A tryptophan on a β-strand is the landmark of this site on the (S)-ureidoglycine aminohydrolase cupin domain-containing protein from unclassified Elusimicrobiota. Around it lie other aromatic residues and a short proline-valine loop. The binder is an antibody Fv.

Target sequence: MRKITVIKPDEAFLRARAVRNWPVWESPVAQFDWQYGEDEACLFLEGKAVVSWPSGSATIAAGDFVVFPKSLSCRWEVLEPVKKHYKSGIFVEAE

Starting design: VH: QVQLLESGGKLVKPGGSLRLSCAASGFKSKYTDMIWIRQAPGKGLEWISYISSAGDEPIYADSLMGRFTISRDNAKNSLYLQMNSLRTEDTAVYYCARIVYVLRSRSNFGYYIDHWGQGTLVTVSS VL: DIVMTQSPLSLPVTPGEPASISCRSSQSLVDSDGVNLLEWYLQKPGQSPQLLIYLASKRASGVPDRFSGSGSGTDFTLKISRVEAEDAGVYYCMQTLTYPPTFGGGTKVEIK

Backbone model:
Amino acid sequence: MRKITVIKPDEAFLRARAVRNWPVWESPVAQFDWQYGEDEACLFLEGKAVVSWPSGSATIAAGDFVVFPKSLSCRWEVLEPVKKHYKSGIFVEAE
Amino acid sequence: QVQLLESGGKLVKPGGSLRLSCAASGFKSKYTDMIWIRQAPGKGLEWISYISSAGDEPIYADSLMGRFTISRDNAKNSLYLQMNSLRTEDTAVYYCARIVYVLRSRSNFGYYIDHWGQGTLVTVSS
Amino acid sequence: DIVMTQSPLSLPVTPGEPASISCRSSQSLVDSDGVNLLEWYLQKPGQSPQLLIYLASKRASGVPDRFSGSGSGTDFTLKISRVEAEDAGVYYCMQTLTYPPTFGGGTKVEIK
Repeated sequence: MRKITVIKPDEAFLRARAVRNWPVWESPVAQFDWQYGEDEACLFLEGKAVVSWPSGSATIAAGDFVVFPKSLSCRWEVLEPVKKHYKSGIFVEAE
Repeated sequence: QVQLLESGGKLVKPGGSLRLSCAASGFKSKYTDMIWIRQAPGKGLEWISYISSAGDEPIYADSLMGRFTISRDNAKNSLYLQMNSLRTEDTAVYYCARIVYVLRSRSNFGYYIDHWGQGTLVTVSS
Repeated sequence: DIVMTQSPLSLPVTPGEPASISCRSSQSLVDSDGVNLLEWYLQKPGQSPQLLIYLASKRASGVPDRFSGSGSGTDFTLKISRVEAEDAGVYYCMQTLTYPPTFGGGTKVEIK
């Protein structure tokens, strides 16, 4: 399983991938389990969440770009309401 | 540490008014929808009011007959319940609580009550 | 309003033994996603309630695995596989399918 990648992208990165045209997902403050059936890349526009799995955790906030690998089983804690672009079935290597 | 602390419960005569306060700490209330629940002595739990994180769209149990008003002050991390025209059947411990949403499907959320205050006793008696 | 009916009203239990609590609703609690919107709360003596189970069968964080929720539609069960002294208190079910949310009348679990 590939590891979770969190980066601070610049606008060239986002334009090259048309990230701002991806569908939007929103969440209130929430807690839930999730399993990724496909790789999923996200740009957080607003909010803050902690995603945890048996061997680690990641804190993701507004401005972060994150890739969740296929087969990841995790726990989400949305600490501040999230608004994010997302796209499934896409893998982006961290630079 | 999430904490909710109610205050203001006391003995009041029928027809009187009382304002309850709930001080939140360990989280920013402006991100959280909040509710009041009451429990009459020796009885079960009754949901009575809801207010959104923004402080709008309050909802009340019909049993209140329009006598109570929920409000919040997010700058003070506080929730309030103004109770008017009190009746003996309003005698209860009043809890403030916050709700947390849970994902049911990619786009739909359920909810549960994740933290309750200690409660404050309101007694309405002549 | 959806009426929630719990049984038994009182349940004396010997430590180490199993316990089972029933909750019935006046209408189905299944939502459009096929999910049962039923929760269980425990109010220990002198304390405020705390969440045990949500979505009928999911344990809240920190809740021991001796607690399990099951059921669907109108009939739901909370089971404690091996009751411990700290499990004493009043158990409430609650539906969140419709407004207003409504609680069952409670089941008092007493340790003998």

All structures and binding effects here come from computation, not experiment. Binder residues are marked HC (heavy chain) or LC (light chain), and unmarked residues belong to the target. Numbering is sequential along each chain. The baseline is the best design so far.

## HC F109N

HC Phe109, in CDR-H3, rests against Trp25, Ser27, Pro28 and Ala30. Can asparagine take its place?

The edit is predicted to destabilize the complex and is dropped. No reliable pose emerges, but a small polar amide is probably a poor substitute for a ring covering tryptophan and proline.

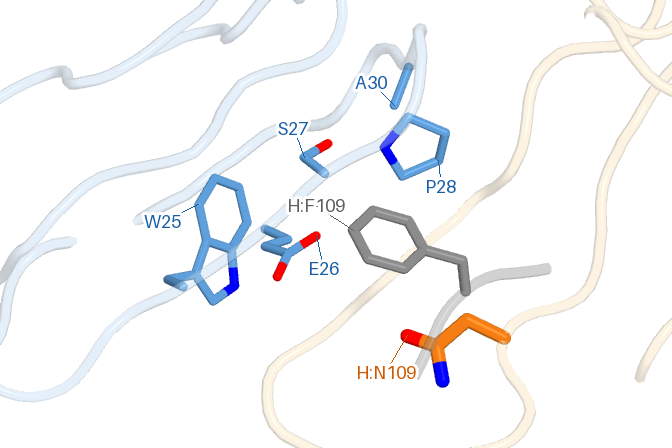
HC F109N is laid onto the earlier design's pose, with the old side chain gray, the new one orange, and target Trp25, Glu26, Ser27, Pro28 and Ala30 blue. In every panel, a dashed line is a polar contact in that particular model; a bond that most other predictions lack is treated as absent in the text.

## HC S53R

HC Ser53, in CDR-H2, has no consistent contact with the target. What does arginine do here?

It is predicted to stabilize the complex, and this variant becomes the baseline. HC Arg53 lies against Pro81, suggesting that its length bridges a gap serine cannot. Elsewhere, HC Arg106 gains Trp34 and HC Val100 loses Gln31.

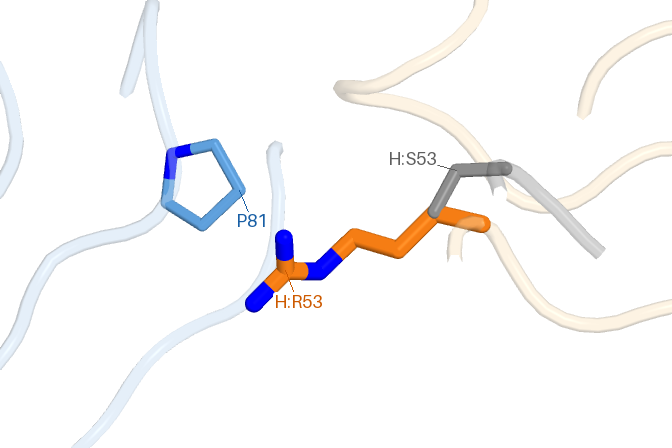
HC S53R is shown with target Pro81.

## HC L103V

HC Leu103, in CDR-H3, sits against Phe32 and Trp34. What follows from shortening it to valine?

Predicted stability is about the same, so leucine stays. Valine keeps Phe32 and trades Trp34 for Trp25. HC Arg106 also leaves Trp34, meeting Trp25 and Tyr86 but nearing the like-charged Lys84. These exchanges may roughly cancel.

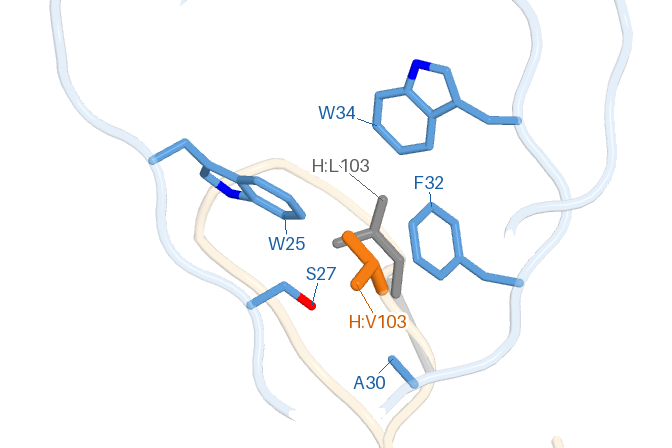
HC L103V is shown with target Trp25, Ser27, Ala30, Phe32 and Trp34.

## HC Y101L

HC Tyr101, in CDR-H3, covers Pro28 and Ala30, while its backbone hydrogen-bonds to those of Val29 and Gln31. How does leucine fare?

A large destabilization is predicted, and the baseline stands. There is no dependable pose to inspect. Leucine may fit this spot poorly enough to disturb the backbone pairing.

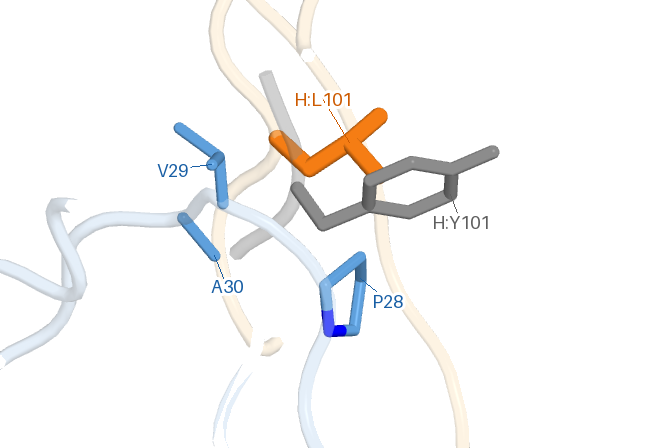
HC Y101L is shown with target Pro28, Val29 and Ala30.

## LC Y54E

The framework residue LC Tyr54 just grazes Arg75. What happens with a negatively charged glutamate?

The complex is predicted to be about as stable as before, and the edit is not kept. Glutamate forms no lasting contact, so an opposite charge at the rim apparently does not ensure a salt bridge.

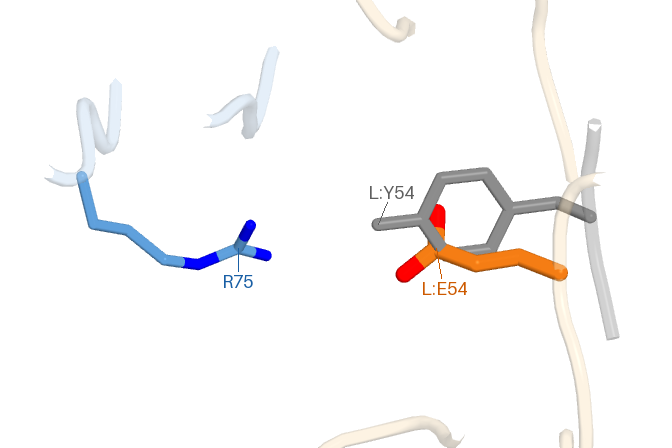
LC Y54E is shown with target Arg75.

## HC Y101W+F109S

HC Tyr101 pairs with the target backbone and shares Pro28 with HC Phe109, which also meets Trp25 and Ser27. What if the first grows to tryptophan while the second shrinks to serine?

Together they are predicted to destabilize the complex severely, and both are discarded. No trustworthy pose results. Losing the phenylalanine ring plausibly hurts, as in HC F109N, but the two effects cannot be separated.

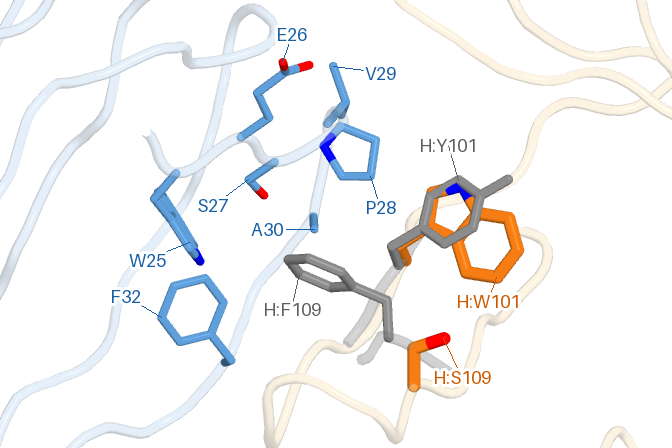
HC Y101W+F109S is shown with target Trp25, Glu26, Ser27, Pro28, Val29, Ala30 and Phe32.

## HC T32Y

HC Thr32, in CDR-H1, touches Val29 in the target's loop. How does the much larger tyrosine compare?

This variant is predicted to stabilize the complex and becomes the baseline. The partner is still Val29, which a ring probably covers more fully. HC Leu103 also picks up Trp25, and HC Arg106 moves from Trp34 to Tyr86.

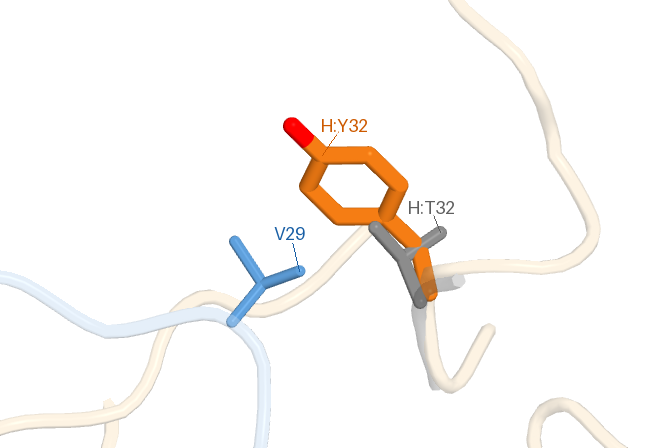
HC T32Y is shown with target Val29.

## HC S107H

HC Ser107, in CDR-H3, has no regular target partner. Does histidine make a difference?

Little changes in predicted stability, so serine remains. Histidine only brushes Trp25 and Tyr86, probably too lightly to matter.

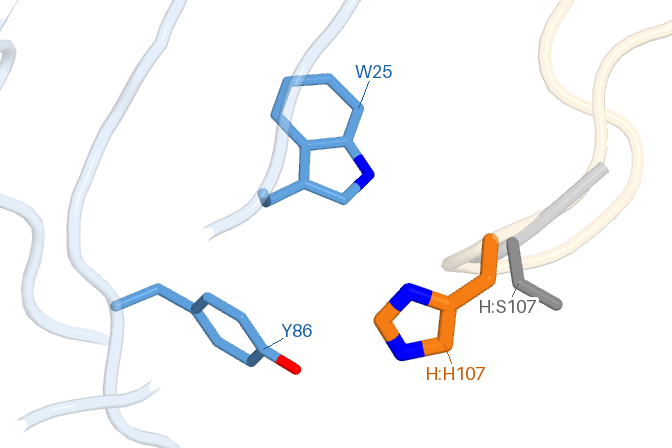
HC S107H is shown with target Trp25 and Tyr86.

## HC V100M+Y101V

HC Val100 touches Ala30, beside HC Tyr101 with its packing and backbone bonds along Pro28 to Gln31. What comes of methionine and valine, respectively?

The pair is predicted to leave stability essentially unchanged and is not adopted. HC Met100 reaches Ala30 and Gln31. HC Val101 retains Pro28, Ala30 and the Gln31 bond but loses the Val29 bond, and HC Arg53 leaves Pro81.

Tyrosine is thus replaceable in this setting. Perhaps β-branched valine suits an extended backbone better than leucine does, or methionine offsets a loss.

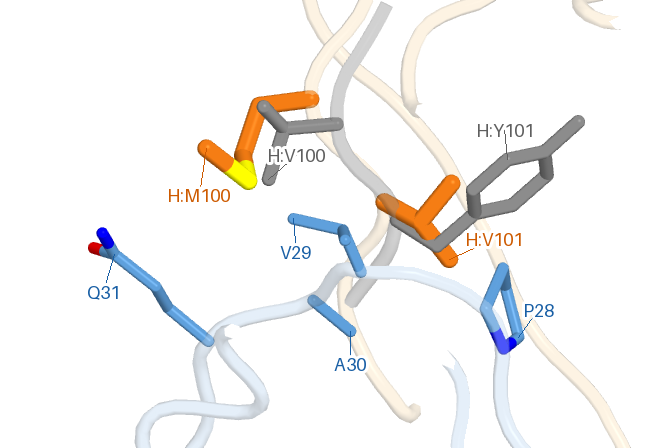
HC V100M+Y101V is shown with target Pro28, Val29, Ala30 and Gln31.

## LC P101L

LC Pro101, in CDR-L3, makes no sustained target contact. Does a switch to leucine matter?

It is predicted to destabilize the complex, so proline stays. Leucine finds no partner either, and contacts do not explain the result. Proline's rigidity may help shape the antibody's own loops.

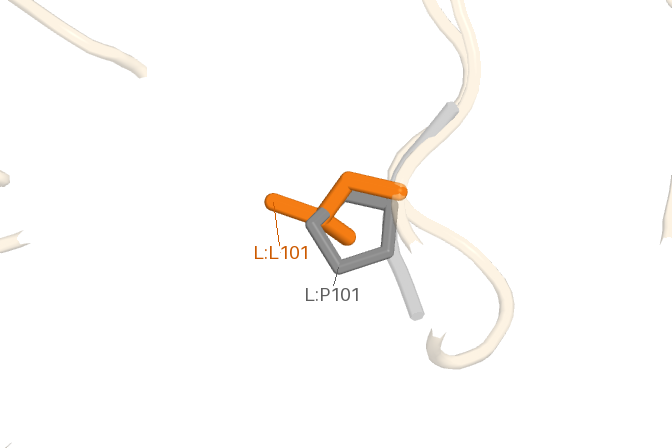
LC P101L is shown with no target residue near enough to draw.

## HC Y101R

HC Tyr101 still lies over Pro28 and Ala30 and pairs with Val29 and Gln31. Can arginine do the same job?

The variant is predicted to destabilize the complex greatly and is set aside. Arginine keeps the packing partners and the Gln31 bond, but the Val29 bond goes, and HC Arg53, HC Leu103 and HC Arg106 shed contacts. The valine-containing variant also lacks that bond, so a likelier cause is a charge placed against a nonpolar patch.

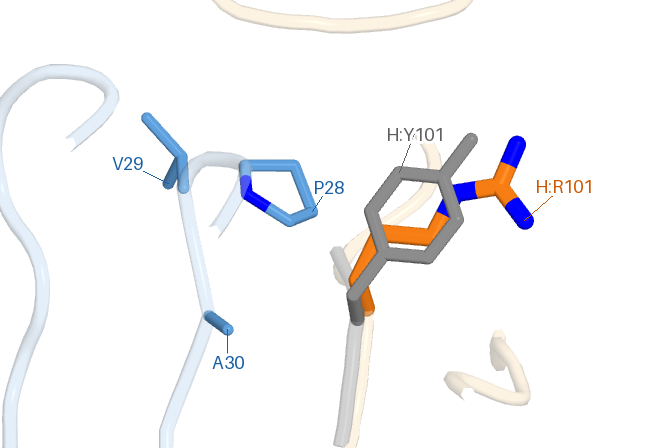
HC Y101R is shown with target Pro28, Val29 and Ala30.

## HC R53K+P58T

In CDR-H2, HC Arg53 leans on Pro81, while HC Pro58 has no settled target contact. What do lysine and threonine, respectively, bring?

Destabilization is predicted, and neither edit is kept. Lysine still meets Pro81, and threonine gains no partner. The cost could lie in losing arginine's flat guanidinium group, proline's restraint on the loop, or both.

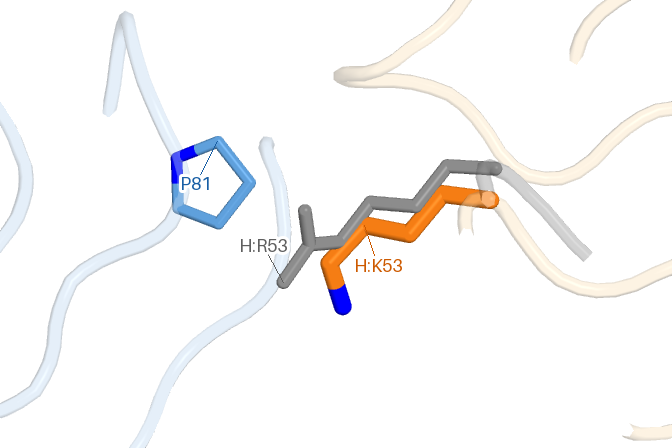
HC R53K is shown with target Pro81.

## HC V100L

HC Val100 contacts only Ala30 in the baseline. What is the effect of leucine, one carbon larger?

Leucine is predicted to stabilize the complex and joins the baseline. It spans Val29, Ala30 and Gln31 with no contact lost elsewhere, which suggests that it fills space valine leaves open.

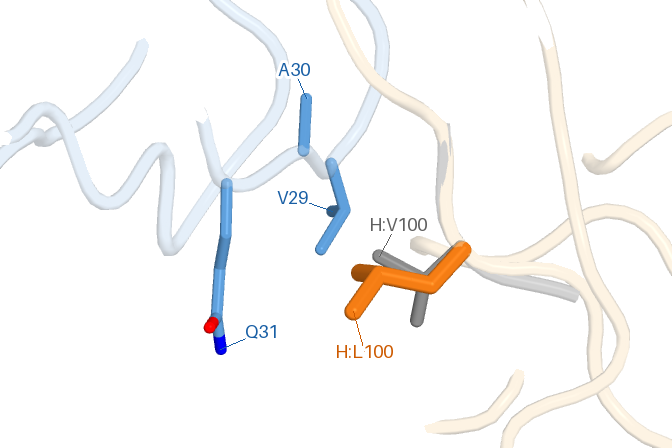
HC V100L is shown with target Val29, Ala30 and Gln31.

## LC D33L

LC Asp33, in CDR-L1, has no persistent contact with the target. What if nonpolar leucine replaces it?

The predicted effect is neutral, and aspartate stays. Leucine does not engage the target either, so its hydrophobic surface presumably goes unused.

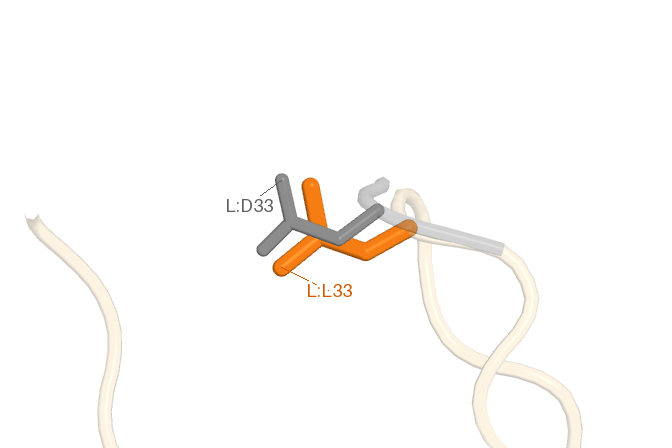
LC D33L is shown with no target residue close enough to include.

## HC V102T + LC Y99W

HC Val102, in CDR-H3, skims Ala30, Gln31 and Phe32, while LC Tyr99, in CDR-L3, lacks a steady partner. How do threonine and tryptophan, respectively, fare?

The combination is predicted to stabilize the complex, and both edits enter the baseline. Threonine, similar to valine in shape but bearing a hydroxyl, hydrogen-bonds to the Gln31 backbone. Tryptophan makes no consistent target contact. The new bond is a plausible cause, although neither edit is tested alone.

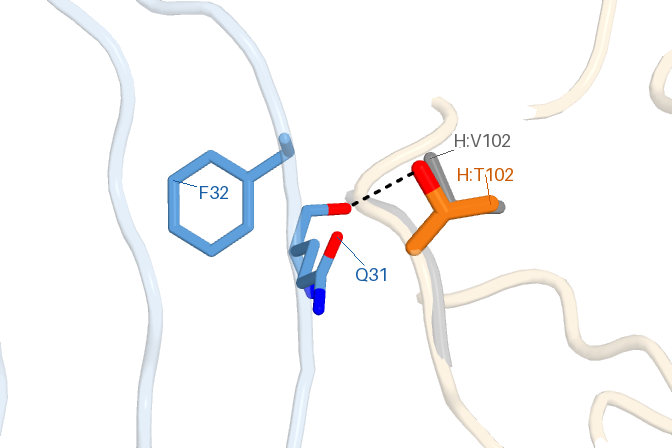
HC V102T is shown with target Gln31 and Phe32.

## HC S107H + LC V30Q

Neither HC Ser107 nor LC Val30, in CDR-L1, regularly touches the target. What happens when they become histidine and glutamine?

Predicted stability holds about level, and the baseline is retained. Histidine again grazes Trp25 and Tyr86, while glutamine finds no partner. Both seem too peripheral to contribute much.

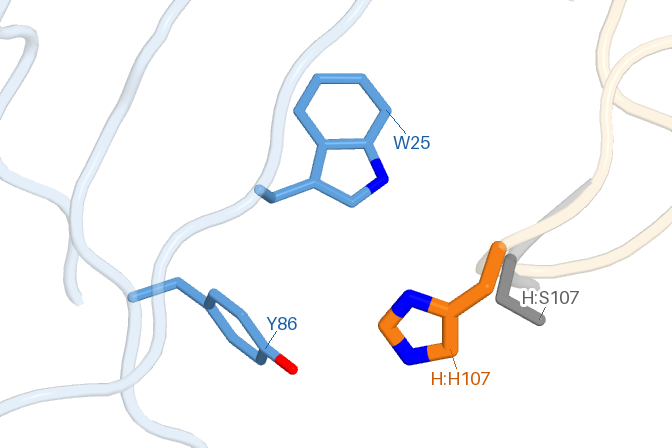
HC S107H is shown beside target Trp25 and Tyr86.

## What the target wants

The best design carries HC T32Y+S53R+V100L+V102T and LC Y99W, and its complex is predicted to be far more stable than the starting one.

Final design: VH: QVQLLESGGKLVKPGGSLRLSCAASGFKSKYYDMIWIRQAPGKGLEWISYISRAGDEPIYADSLMGRFTISRDNAKNSLYLQMNSLRTEDTAVYYCARILYTLRSRSNFGYYIDHWGQGTLVTVSS VL: DIVMTQSPLSLPVTPGEPASISCRSSQSLVDSDGVNLLEWYLQKPGQSPQLLIYLASKRASGVPDRFSGSGSGTDFTLKISRVEAEDAGVYYCMQTLTWPPTFGGGTKVEIK

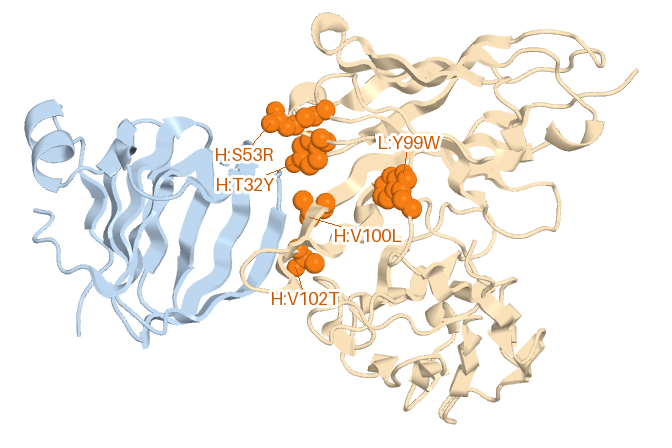
The whole final complex is shown with the target pale blue, the binder pale orange, and side chains that differ from the start as orange spheres.

The predictions favor a CDR-H3 that follows the target from Pro28 to Gln31. They prefer leucine to valine at HC 100 and retain tyrosine, with its backbone pairing, at HC 101. A hydrogen-bonding threonine at HC 102 is favored, at least alongside LC Trp99. Nonpolar side chains suit the neighboring aromatic surface: leucine or valine at HC 103 against Phe32, and phenylalanine at HC 109 against Trp25 and Pro28.

Around this core, larger residues that reach the target's loops are favored, with HC Tyr32 on Val29 and HC Arg53 on Pro81. The unedited HC Tyr31 also meets Pro81 and hydrogen-bonds to Glu80 in the final model, where HC Arg106 rests on Trp34.

The predictions argue against leucine or arginine at HC 101, small polar residues at HC 109, and the HC R53K+P58T pair. Edits that merely graze the rim offer little, and a loop proline such as LC Pro101 can be worth keeping even without a target contact.